Nanobody mutations against an ABM domain-containing protein from Chloroflexota

Target sequence, possibly one domain of the full protein: MPQINVLFRVKVKAGREDEFYKLAGEMGRSTRAEDEGCITFTYHRHTRDPNDFFLYEQWRDREALQAHLDRLKEVYGPVSEGDFLPASLMDFWDDVQVDMYNVVD

Starting nanobody sequence: DVQLVESGGGLVQPGGSLRLSCAASGDVPKLNLMGWYRQAPGKQRELVATIRYGGSTNYADSVKGRFTISRDNAKNTVYLQMNSLRPEDTAVYYCNARTLSYFEGTDRYWGQGTLVTVSS

Predicted structure:
């Protein structure tokens, strides 16, 4: 099963930036410690624009990523119809983009 | 293949109202996010409003309280009700739609735009 490499970009709503910064750090630590098959999971905040974050994540395979997504529902609550992450997370963001990549070696 | 077709643009006096519509046609997937962007002459394209499939909305500060976005999921159509229009709202308004998936990534669709002119 091929490795999954994801670039996840979000723009955080005005006034929620520091709250999300703290949550993103907590989520990163939890994910790396608890989710089997996590290779990389690290949020980054833009050095100048405090609402601009990206998450770089790598998963051993599709099943590892799916298990992570299932655990997010257990921890953060339900996914609304038409969304792909829990509403409590989606509510932080004005914009979300997800892009998949292959490693170049 | 998905096509987005905007309608409802035109010339209106300051303080007036317009309602924009954008319908998706073709083999339309579930559109997780739909929205409106605008571009005035000599300016960068900017976000106006977005609405998620479940109805959650987001607005640019410049239009809050004056513009209302809504969608009809059965018709794959998004609307923008624009009230209290100002000359600075003059722009080409573009419909946008996106699919969002961790395993398929993001597909993005754009309309060709509809002109809104606010002039006395």
């Amino acid at each position: 099963m091929p490795q999954i490499n994801v670039l996840f970009r979000v723009k955080v709503k005005a006034g929620r930036e520091d709250e999300f910064y703290k949550l993103a750090g907590e989520m990163g630590r939890s994910t790396r410690a608890e989710d089997e098959g996590c290779i990389t999971f690290t949020y980054h905040r833009h050095t100048r624009d405090p609402n601009d974050f990206f998450l770089y994540e790598q998963w051993r395979d599709r099943e590892a990523l799916q298990a992570h997504l299932d655990r997010l529902k257990e921890v953060y609550g339900p996914v609304s119809e038409g969304d792909f992450l829990p509403a409590s997370l989606m509510d932080f963001w004005d914009d979300v983009q997800v892009d998949m990549y292959n490693v170049v070696d | 293949d998905v096509q987005l077709v905007e309608s409802g643009g035109g010339l209106v006096q300051p303080g007036g109202s317009l309602r924009l519509s954008c319908a998706a046609s073709g083999d339309v997937p579930k559109l997780n996010l739909m929205g409106w962007y605008r571009q005035a002459p000599g300016k960068q394209r900017e976000l106006v409003a977005t609405i998620r499939y479940g109805g959650s909305t987001n607005y640019a500060d410049s239009v809050k309280g004056r513009f209302t976005i809504s969608r009809d999921n059965a018709k794959n159509t998004v609307y923008l009700q624009m009230n209290s229009l100002r000359p600075e709202d003059t722009a080409v308004y573009y419909c946008n739609a996106r699919t969002l998936s961790y395993f398929e990534g993001t597909d993005r669709y754009w309309g060709q735009g509809t002109l809104v002119t606010v002039s006395s």

The site on this ABM domain-containing protein comprises a helix face (Arg62, Leu65, Gln66, Leu69), a loop (Ser80 to Phe84), and a stretch running from helical Met90 and Asp91 into a strand (Asp94 to Met100). The binder's CDR3 spans helix, loop and strand. CDR1 and CDR2 meet the loop, and CDR2 also reaches Met90, Asp91 and Asp94. Numbering is sequential along each chain and follows no antibody scheme.

All structures and binding effects here are computed predictions, not measurements. Each round mutates the incumbent, the best design so far.

Round 1. The binder takes arginine in place of Tyr102 and histidine in place of Phe103. Tyr102 lies among hydrophobic target residues, including Val6, Leu69 and Phe84, and hydrogen-bonds to Glu57, while Phe103 rests on the helix face. With both mutations applied, binding is predicted to be reduced, and the starting design stays. The variant cannot be placed reliably, but two more polar side chains plausibly suit this greasy patch poorly.

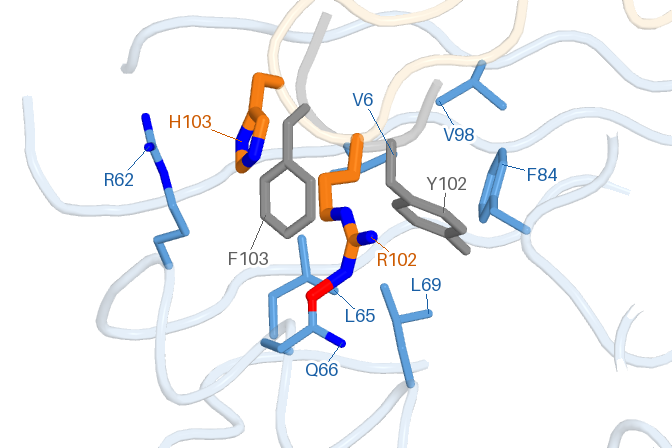
Arginine in place of Tyr102 and histidine in place of Phe103 near target Leu65, Leu69 and Phe84, with old side chains gray, new ones orange and target residues blue. Dashes in these pictures mark polar contacts in a single prediction; the description keeps to bonds found in a majority of the models.

Round 2. The mutation is glutamine in place of Arg98, a CDR3 residue salt-bridged to target Asp95. What it produces in the model is tighter binding, and the variant becomes the incumbent. Gln98 only grazes the target, but binder Arg108 now pairs with target Asp95 and hydrogen-bonds to the Val96 backbone. Binder Gly54 also gains a backbone hydrogen bond with target Glu81. Removing one arginine may let the other settle better against the strand.

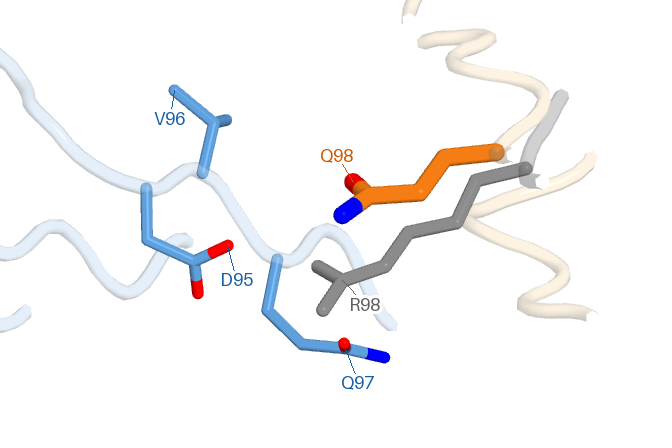
Glutamine in place of Arg98, beside target Asp95, Val96 and Gln97.

Round 3. CDR3 receives glutamate in place of Thr106 and histidine in place of Arg108. Thr106 lies against target Gln97 and hydrogen-bonds to the Val98 backbone through both its own backbone and its hydroxyl. Arg108 holds target Asp95, Val96 and Gln97. The variant is predicted to engage the target far less strongly than the incumbent does, and is dropped. No trustworthy pose emerges, though adding negative charge and removing positive charge beside an acidic strand is probably unfavorable.

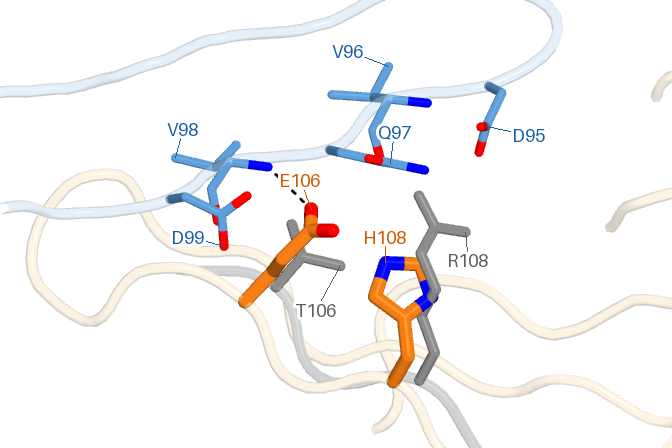
Glutamate in place of Thr106 and histidine in place of Arg108, along target Asp95 to Asp99.

Round 4. The sole mutation is valine in place of Thr106, which swaps the hydroxyl bonded to target Val98 for a methyl group. The short version: much worse predicted binding, so threonine stays. Val106 keeps the backbone pairing and touches target Gln97 and Val98, but the side-chain hydrogen bond disappears, as does the bond from binder Arg108 to Gln97. Since the shapes are so similar, the hydroxyl appears to be an important part of what threonine supplies.

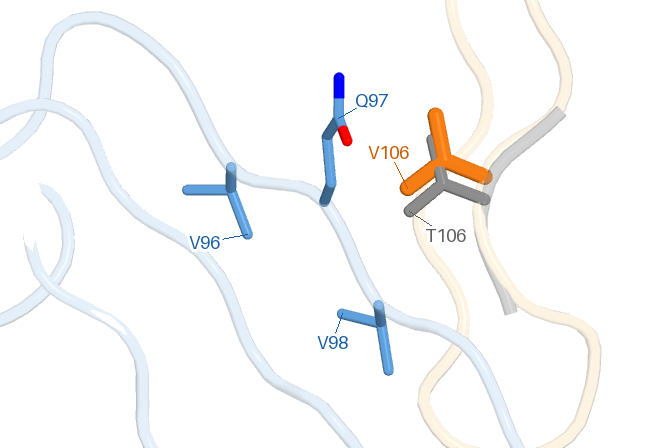
Valine in place of Thr106, beside target Val96, Gln97 and Val98.

Round 5. The binder takes leucine in place of Gly105, which skims target Val98 and Met100, and tyrosine in place of the strand-pairing Thr106. The pair makes modelled binding much weaker and is discarded. The pose is too uncertain to read, but two bulky side chains may keep CDR3 from approaching the strand.

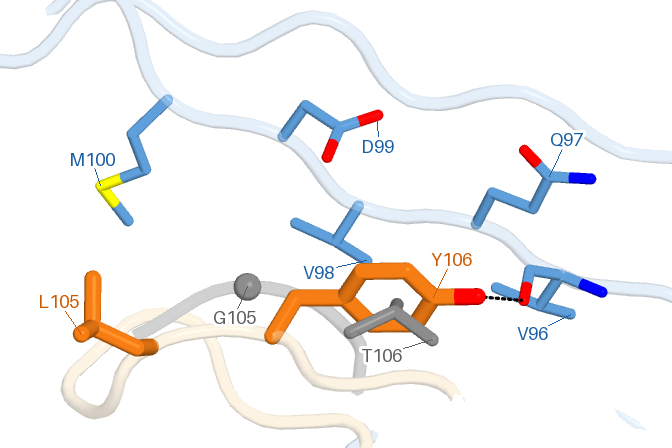
Leucine in place of Gly105 and tyrosine in place of Thr106, along target Val96 to Met100.

Round 6. This variant has serine in place of Asn32, a CDR1 residue hydrogen-bonded to the target's Gly82 backbone, and glutamine in place of Leu100, a CDR3 residue against target Phe84. Compared with the incumbent, its predicted binding is judged better, and both mutations carry forward. The new residues keep those contacts. Binder Lys30 gains a salt bridge with target Glu81 and binder Phe103 settles against Gln66, while binder Gly54 loses its backbone bond. The benefit may come from these surrounding adjustments.

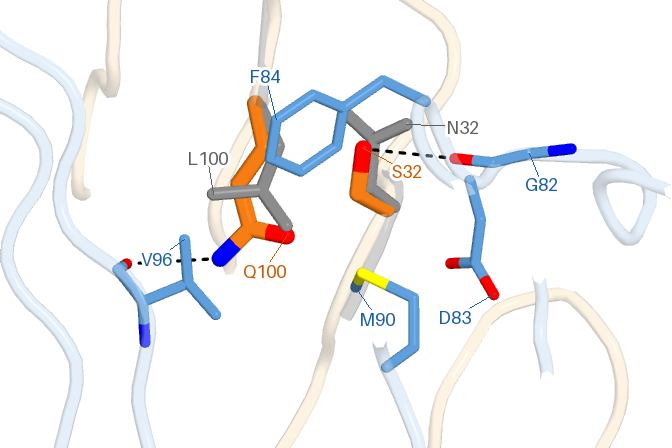
Glutamine in place of Leu100 and serine in place of Asn32, near target Gly82, Phe84 and Val96.

Round 7. The mutations are alanine in place of Gly54, a CDR2 residue that brushes target Glu81, and proline in place of Tyr102, which covers the hydrophobic patch and bonds to target Glu57. With these applied, binding is expected to be enhanced, giving a new incumbent. Ala54 remains peripheral, and Pro102 touches only target Leu69 and Phe84. Binder Arg52 picks up target Met90, while binder Phe103 leaves Leu69. The contacts do not explain the gain, although proline might stiffen CDR3 in a useful shape.

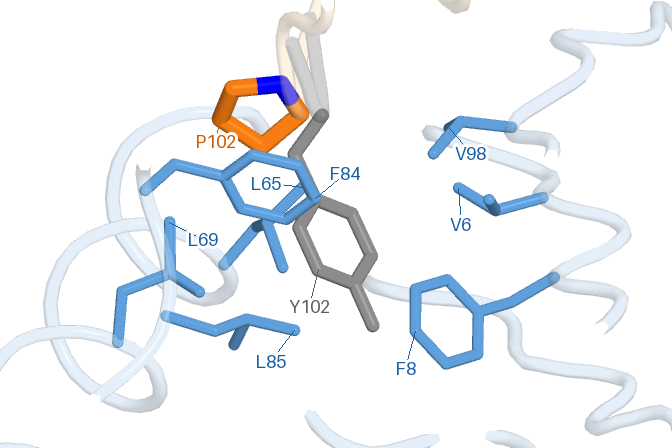
Proline in place of Tyr102, among target Val6, Phe8, Leu69 and Phe84.

Round 8. The binder takes phenylalanine in place of Ser32, the partner of target Gly82, and tyrosine in place of Arg52, which touches target Met90 and forms salt bridges with Asp83 and Asp91. What this produces is far weaker predicted binding, and the incumbent stands. Both rings reach Met90, and Tyr52 bonds to the target's Trp93 backbone. However, the Gly82 bond and the salt bridges vanish, and binder Arg108 loses its bond to Val96. Added packing seemingly cannot replace polar pairing on this acidic surface.

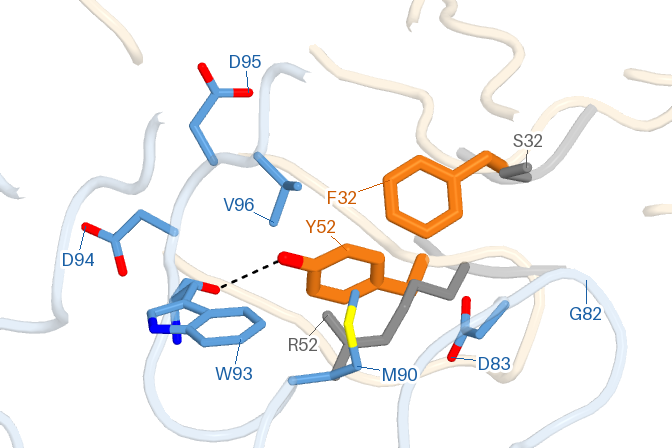
Tyrosine in place of Arg52 and phenylalanine in place of Ser32, near target Gly82, Asp83, Met90 and Trp93.

Round 9. This round puts glycine in place of Lys30, alanine in place of Gly105 and serine in place of Thr106. Lys30 pairs with target Glu81, Gly105 skims the strand, and Thr106 bonds to it. The variant is computed to engage the target less strongly than the incumbent does, and is set aside. Ser106 preserves the bonds to target Val98, but the Glu81 salt bridge goes, along with the bond from binder Arg108 to Val96. Either loss could contribute.

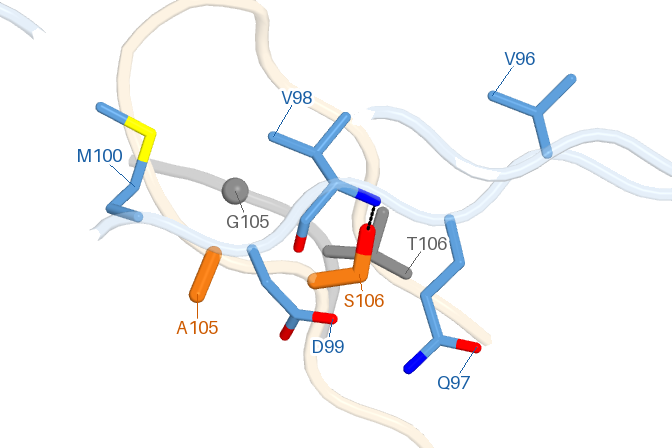
Serine in place of Thr106 and alanine in place of Gly105, along target Val96 to Met100.

Round 10. CDR3 receives proline in place of Ser101, which lightly touches target Phe84 and Val98, and methionine in place of Glu104, which grazes target Met100. In short, the prediction is worse binding, and neither is kept. Pro101 has no lasting contact, Met104 adds little, and binder Pro102 comes off target Leu69. Consecutive prolines may bend the loop unfavorably, though the methionine could also be responsible.

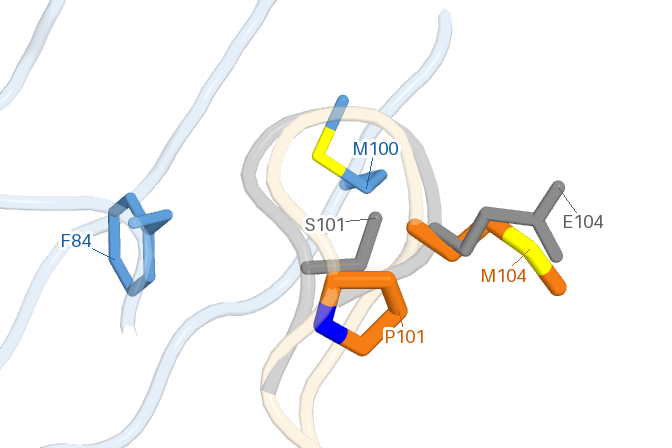
Methionine in place of Glu104 and proline in place of Ser101, near target Phe84 and Met100.

Round 11. Asparagine in place of Ser32 restores the original CDR1 residue at the hydrogen bond to target Gly82. This makes predicted binding essentially no different, and serine stays. Asn32 forms the same bond, so either small polar residue seems adequate. That hints that binder Gln100 mattered more in round 6, although the surrounding design has since changed.

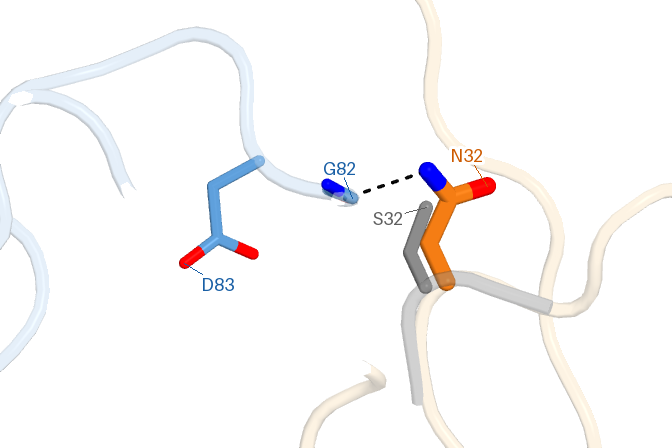
Asparagine in place of Ser32, beside target Gly82 and Asp83.

Round 12. The variant combines proline in place of Ser101, at the fringe of target Phe84 and Val98, with serine in place of Thr106, which contacts Gln97 and Val98. Set against the incumbent, its modelled binding is judged far worse, and it is dropped. Pro101 makes no stable contact. Ser106 keeps its hydrogen bonds but no longer rests on target Gln97, and binder Arg108 loses its bond to Val96. A constrained backbone and a missing methyl group may together loosen the fit along the strand.

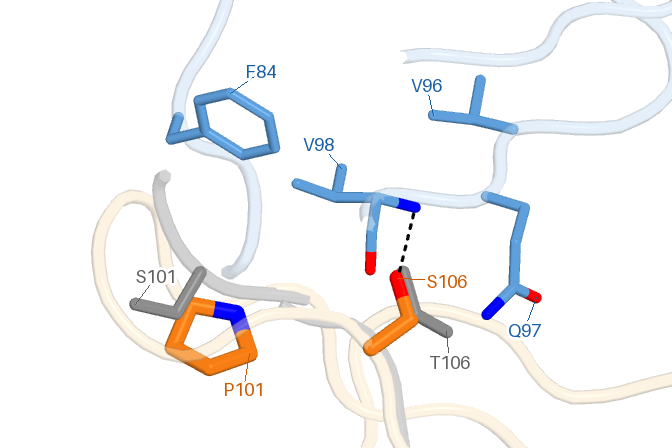
Serine in place of Thr106 and proline in place of Ser101, near target Phe84, Gln97 and Val98.

Round 13. The binder takes arginine in place of Lys30, isoleucine in place of Leu33 and tyrosine in place of Phe103. Lys30 pairs with target Glu81, Leu33 has no consistent target contact, and Phe103 lies on target Arg62, Leu65 and Gln66. With all three applied, binding is predicted to be enhanced, and this becomes the incumbent. Arg30 keeps the salt bridge, Ile33 stays out of the interface, and Tyr103 hydrogen-bonds to Gln66 while still covering Arg62 and Leu65. The new bond is a plausible contributor, but its effect is not isolated.

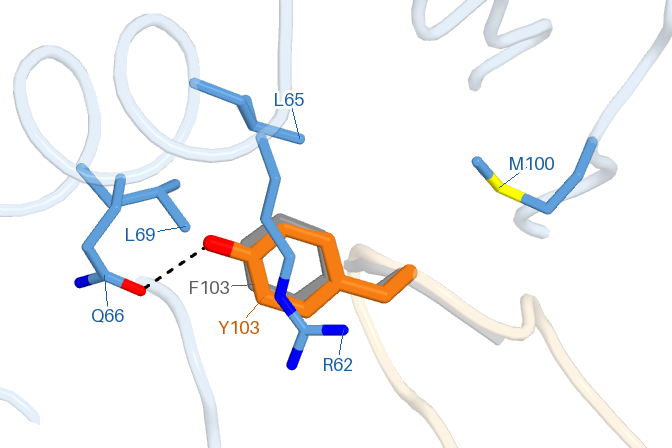
Tyrosine in place of Phe103, against target Arg62, Leu65, Gln66 and Leu69.

Round 14. The mutations are lysine in place of Tyr53, aspartate in place of Ser101 and leucine in place of Gly105. Tyr53 in CDR2 lies across target Glu81 and Gly82, while the other two only brush the region around target Val98. What they produce is much weaker computed binding, and none is retained. Without a dependable pose, the cause stays open: it could be the lost ring, the added acid or crowding at position 105.

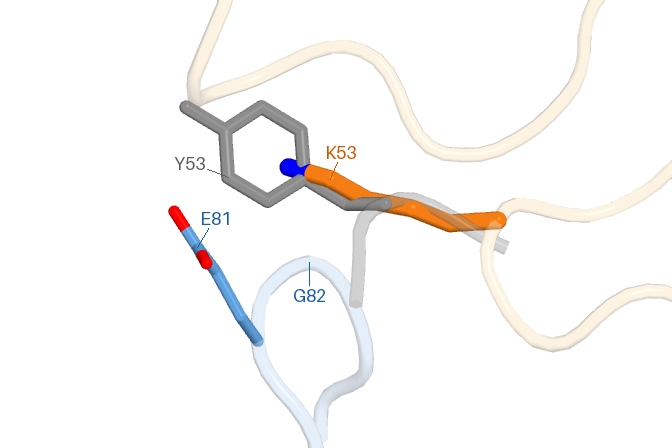
Lysine in place of Tyr53, beside target Glu81 and Gly82.

Round 15. CDR3 receives aspartate in place of Gln100 and isoleucine in place of Pro102. In the incumbent, Gln100 touches target Phe84 and Val96 and bonds to the Val96 backbone, while Pro102 meets Leu69 and Phe84. The variant is predicted to engage the target far less strongly, and is discarded. Asp100 retains only Phe84, with binder Gln98 now bonding to Val96, and Ile102 contacts target Val6, Leu65 and Phe84. A short, charged side chain beside hydrophobic residues may be costly, as may losing proline's rigidity.

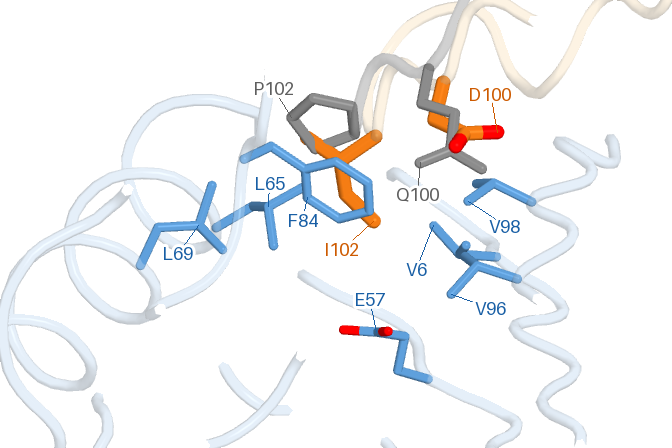
Isoleucine in place of Pro102 and aspartate in place of Gln100, near target Val6, Leu65, Phe84 and Val96.

Round 16. Alanine in place of Thr106 trims the side chain that lies on target Gln97 and bonds to Val98. The short version: binding is expected to be far worse, and the incumbent holds. Ala106 loses even the backbone pairing, and the nanobody shifts. Its framework residues Tyr37 and Leu47 reach target Asp95 and Asp94, but binder Arg30, Asn58 and Gln100 each lose an interaction. Threonine apparently helps position the whole binder.

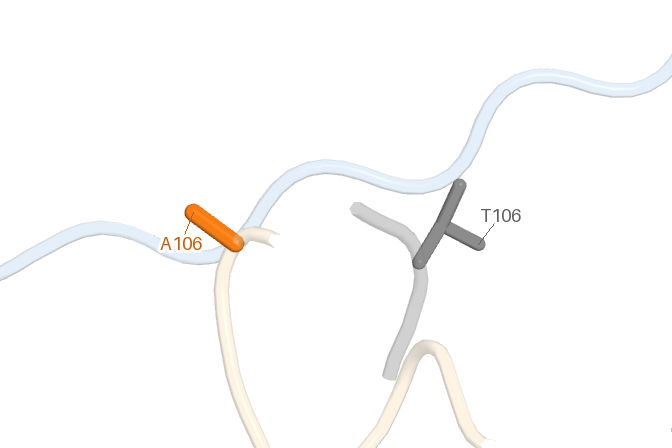
Alanine in place of Thr106, with the old binder laid onto the new pose and no target residue near enough to draw.

Round 17. The variant has phenylalanine in place of Tyr103, which bonds to target Gln66, and serine in place of Thr106, which bonds to target Val98. Together they make predicted binding weaker, and neither carries forward. Phe103 spreads over the helix face without the hydrogen bond, while Ser106 keeps the strand contacts. This fits a useful role for the tyrosine hydroxyl, but serine may account for some or all of the loss.

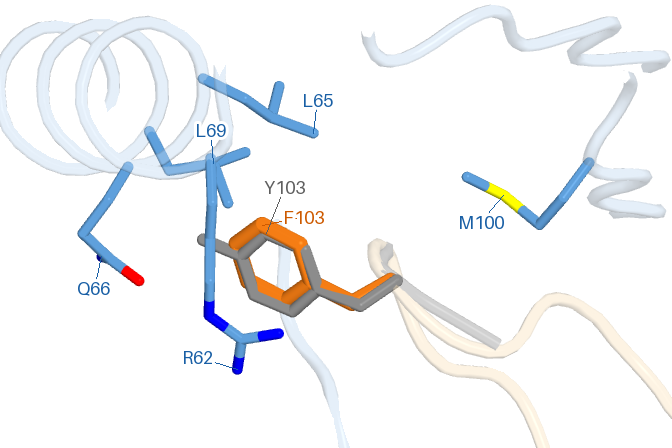
Phenylalanine in place of Tyr103, against target Arg62, Leu65, Gln66 and Leu69.

Round 18. CDR3 takes glutamine in place of Gly105, which skirts target Val98 and Met100, and isoleucine in place of Thr106, the partner of Gln97 and Val98. Weighed against the incumbent, the variant's computed binding is judged far worse, and it is dropped. The model finds no convincing arrangement. Isoleucine, like valine, lacks a hydroxyl, and the extra bulk at both positions may compound that.

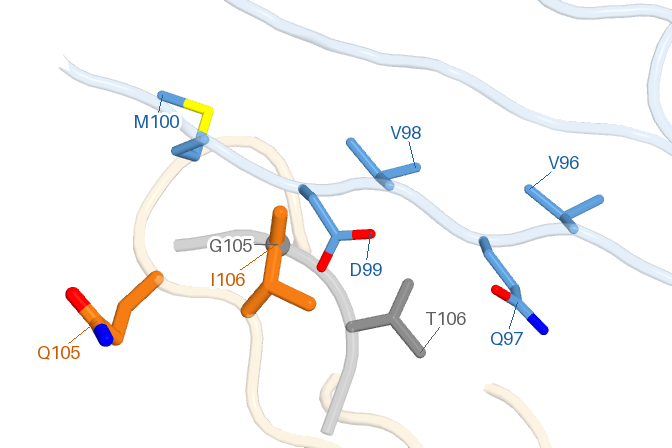
Isoleucine in place of Thr106 and glutamine in place of Gly105, along target Val96 to Met100.

Round 19. The binder takes phenylalanine in place of Tyr53, glycine in place of Ser56 and serine in place of Thr106. Tyr53 covers target Glu81 and Gly82, Ser56 grazes Asp91, and Thr106 contacts Gln97 and Val98. With these applied, binding is predicted to be reduced, and the incumbent remains. Phe53 keeps the ring's contacts, and Gly56 has no persistent ones. Ser106 keeps its hydrogen bonds but leans on target Val98 instead of Gln97. These small changes do not clearly explain the result.

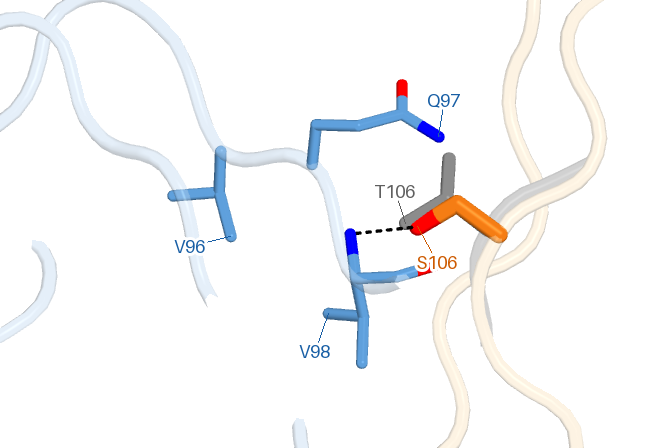
Serine in place of Thr106, beside target Val96, Gln97 and Val98.

The best design overall is the incumbent from round 13. It has a confidently modelled interface and is predicted to bind far better than the start. Its new residues are Arg30, Ser32, Ile33, Ala54, Gln98, Gln100, Pro102 and Tyr103.

Final nanobody sequence: DVQLVESGGGLVQPGGSLRLSCAASGDVPRLSIMGWYRQAPGKQRELVATIRYAGSTNYADSVKGRFTISRDNAKNTVYLQMNSLRPEDTAVYYCNAQTQSPYEGTDRYWGQGTLVTVSS

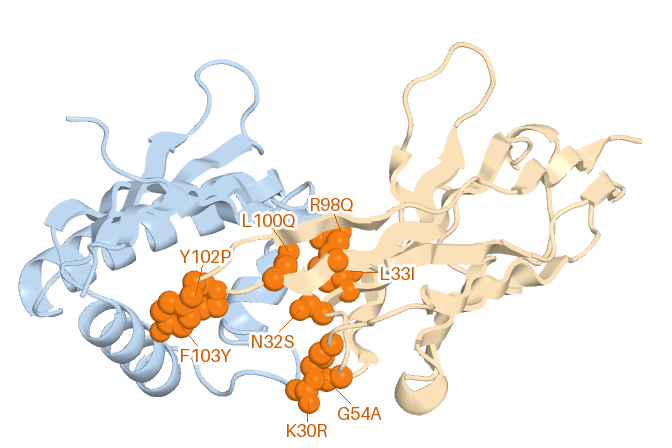
The whole final complex, with the target pale blue, the binder pale orange and side chains that differ from the start as orange spheres.

Along the target's strand, the predictions most clearly favor threonine at binder position 106, where it rests on Gln97 and bonds to the Val98 backbone. Valine and alanine each carry a large predicted cost on their own. Serine keeps the hydrogen bonds, yet every variant containing it fares worse, always alongside other mutations. The predictions also favor glutamine over arginine at binder position 98, leaving Arg108 to engage target Asp95, Val96 and Gln97.

At the target's acidic loop, the favored binder offers positive side chains at 30 and 52 for Glu81 and Asp83, serine or asparagine at 32 for the Gly82 backbone, and an aromatic ring at 53. Toward target Phe84 and the helix, it offers neutral Gln100, compact Pro102, and Tyr103, which combines ring packing with a hydrogen bond to Gln66. Most of these preferences rest on combined mutations and are less certain.

With the same caution, the predictions argue against enlarging binder Gly105, putting proline at 101, adding acidic residues to CDR3, pairing arginine and histidine at 102 and 103, or trading the polar contacts at 32 and 52 for aromatic bulk.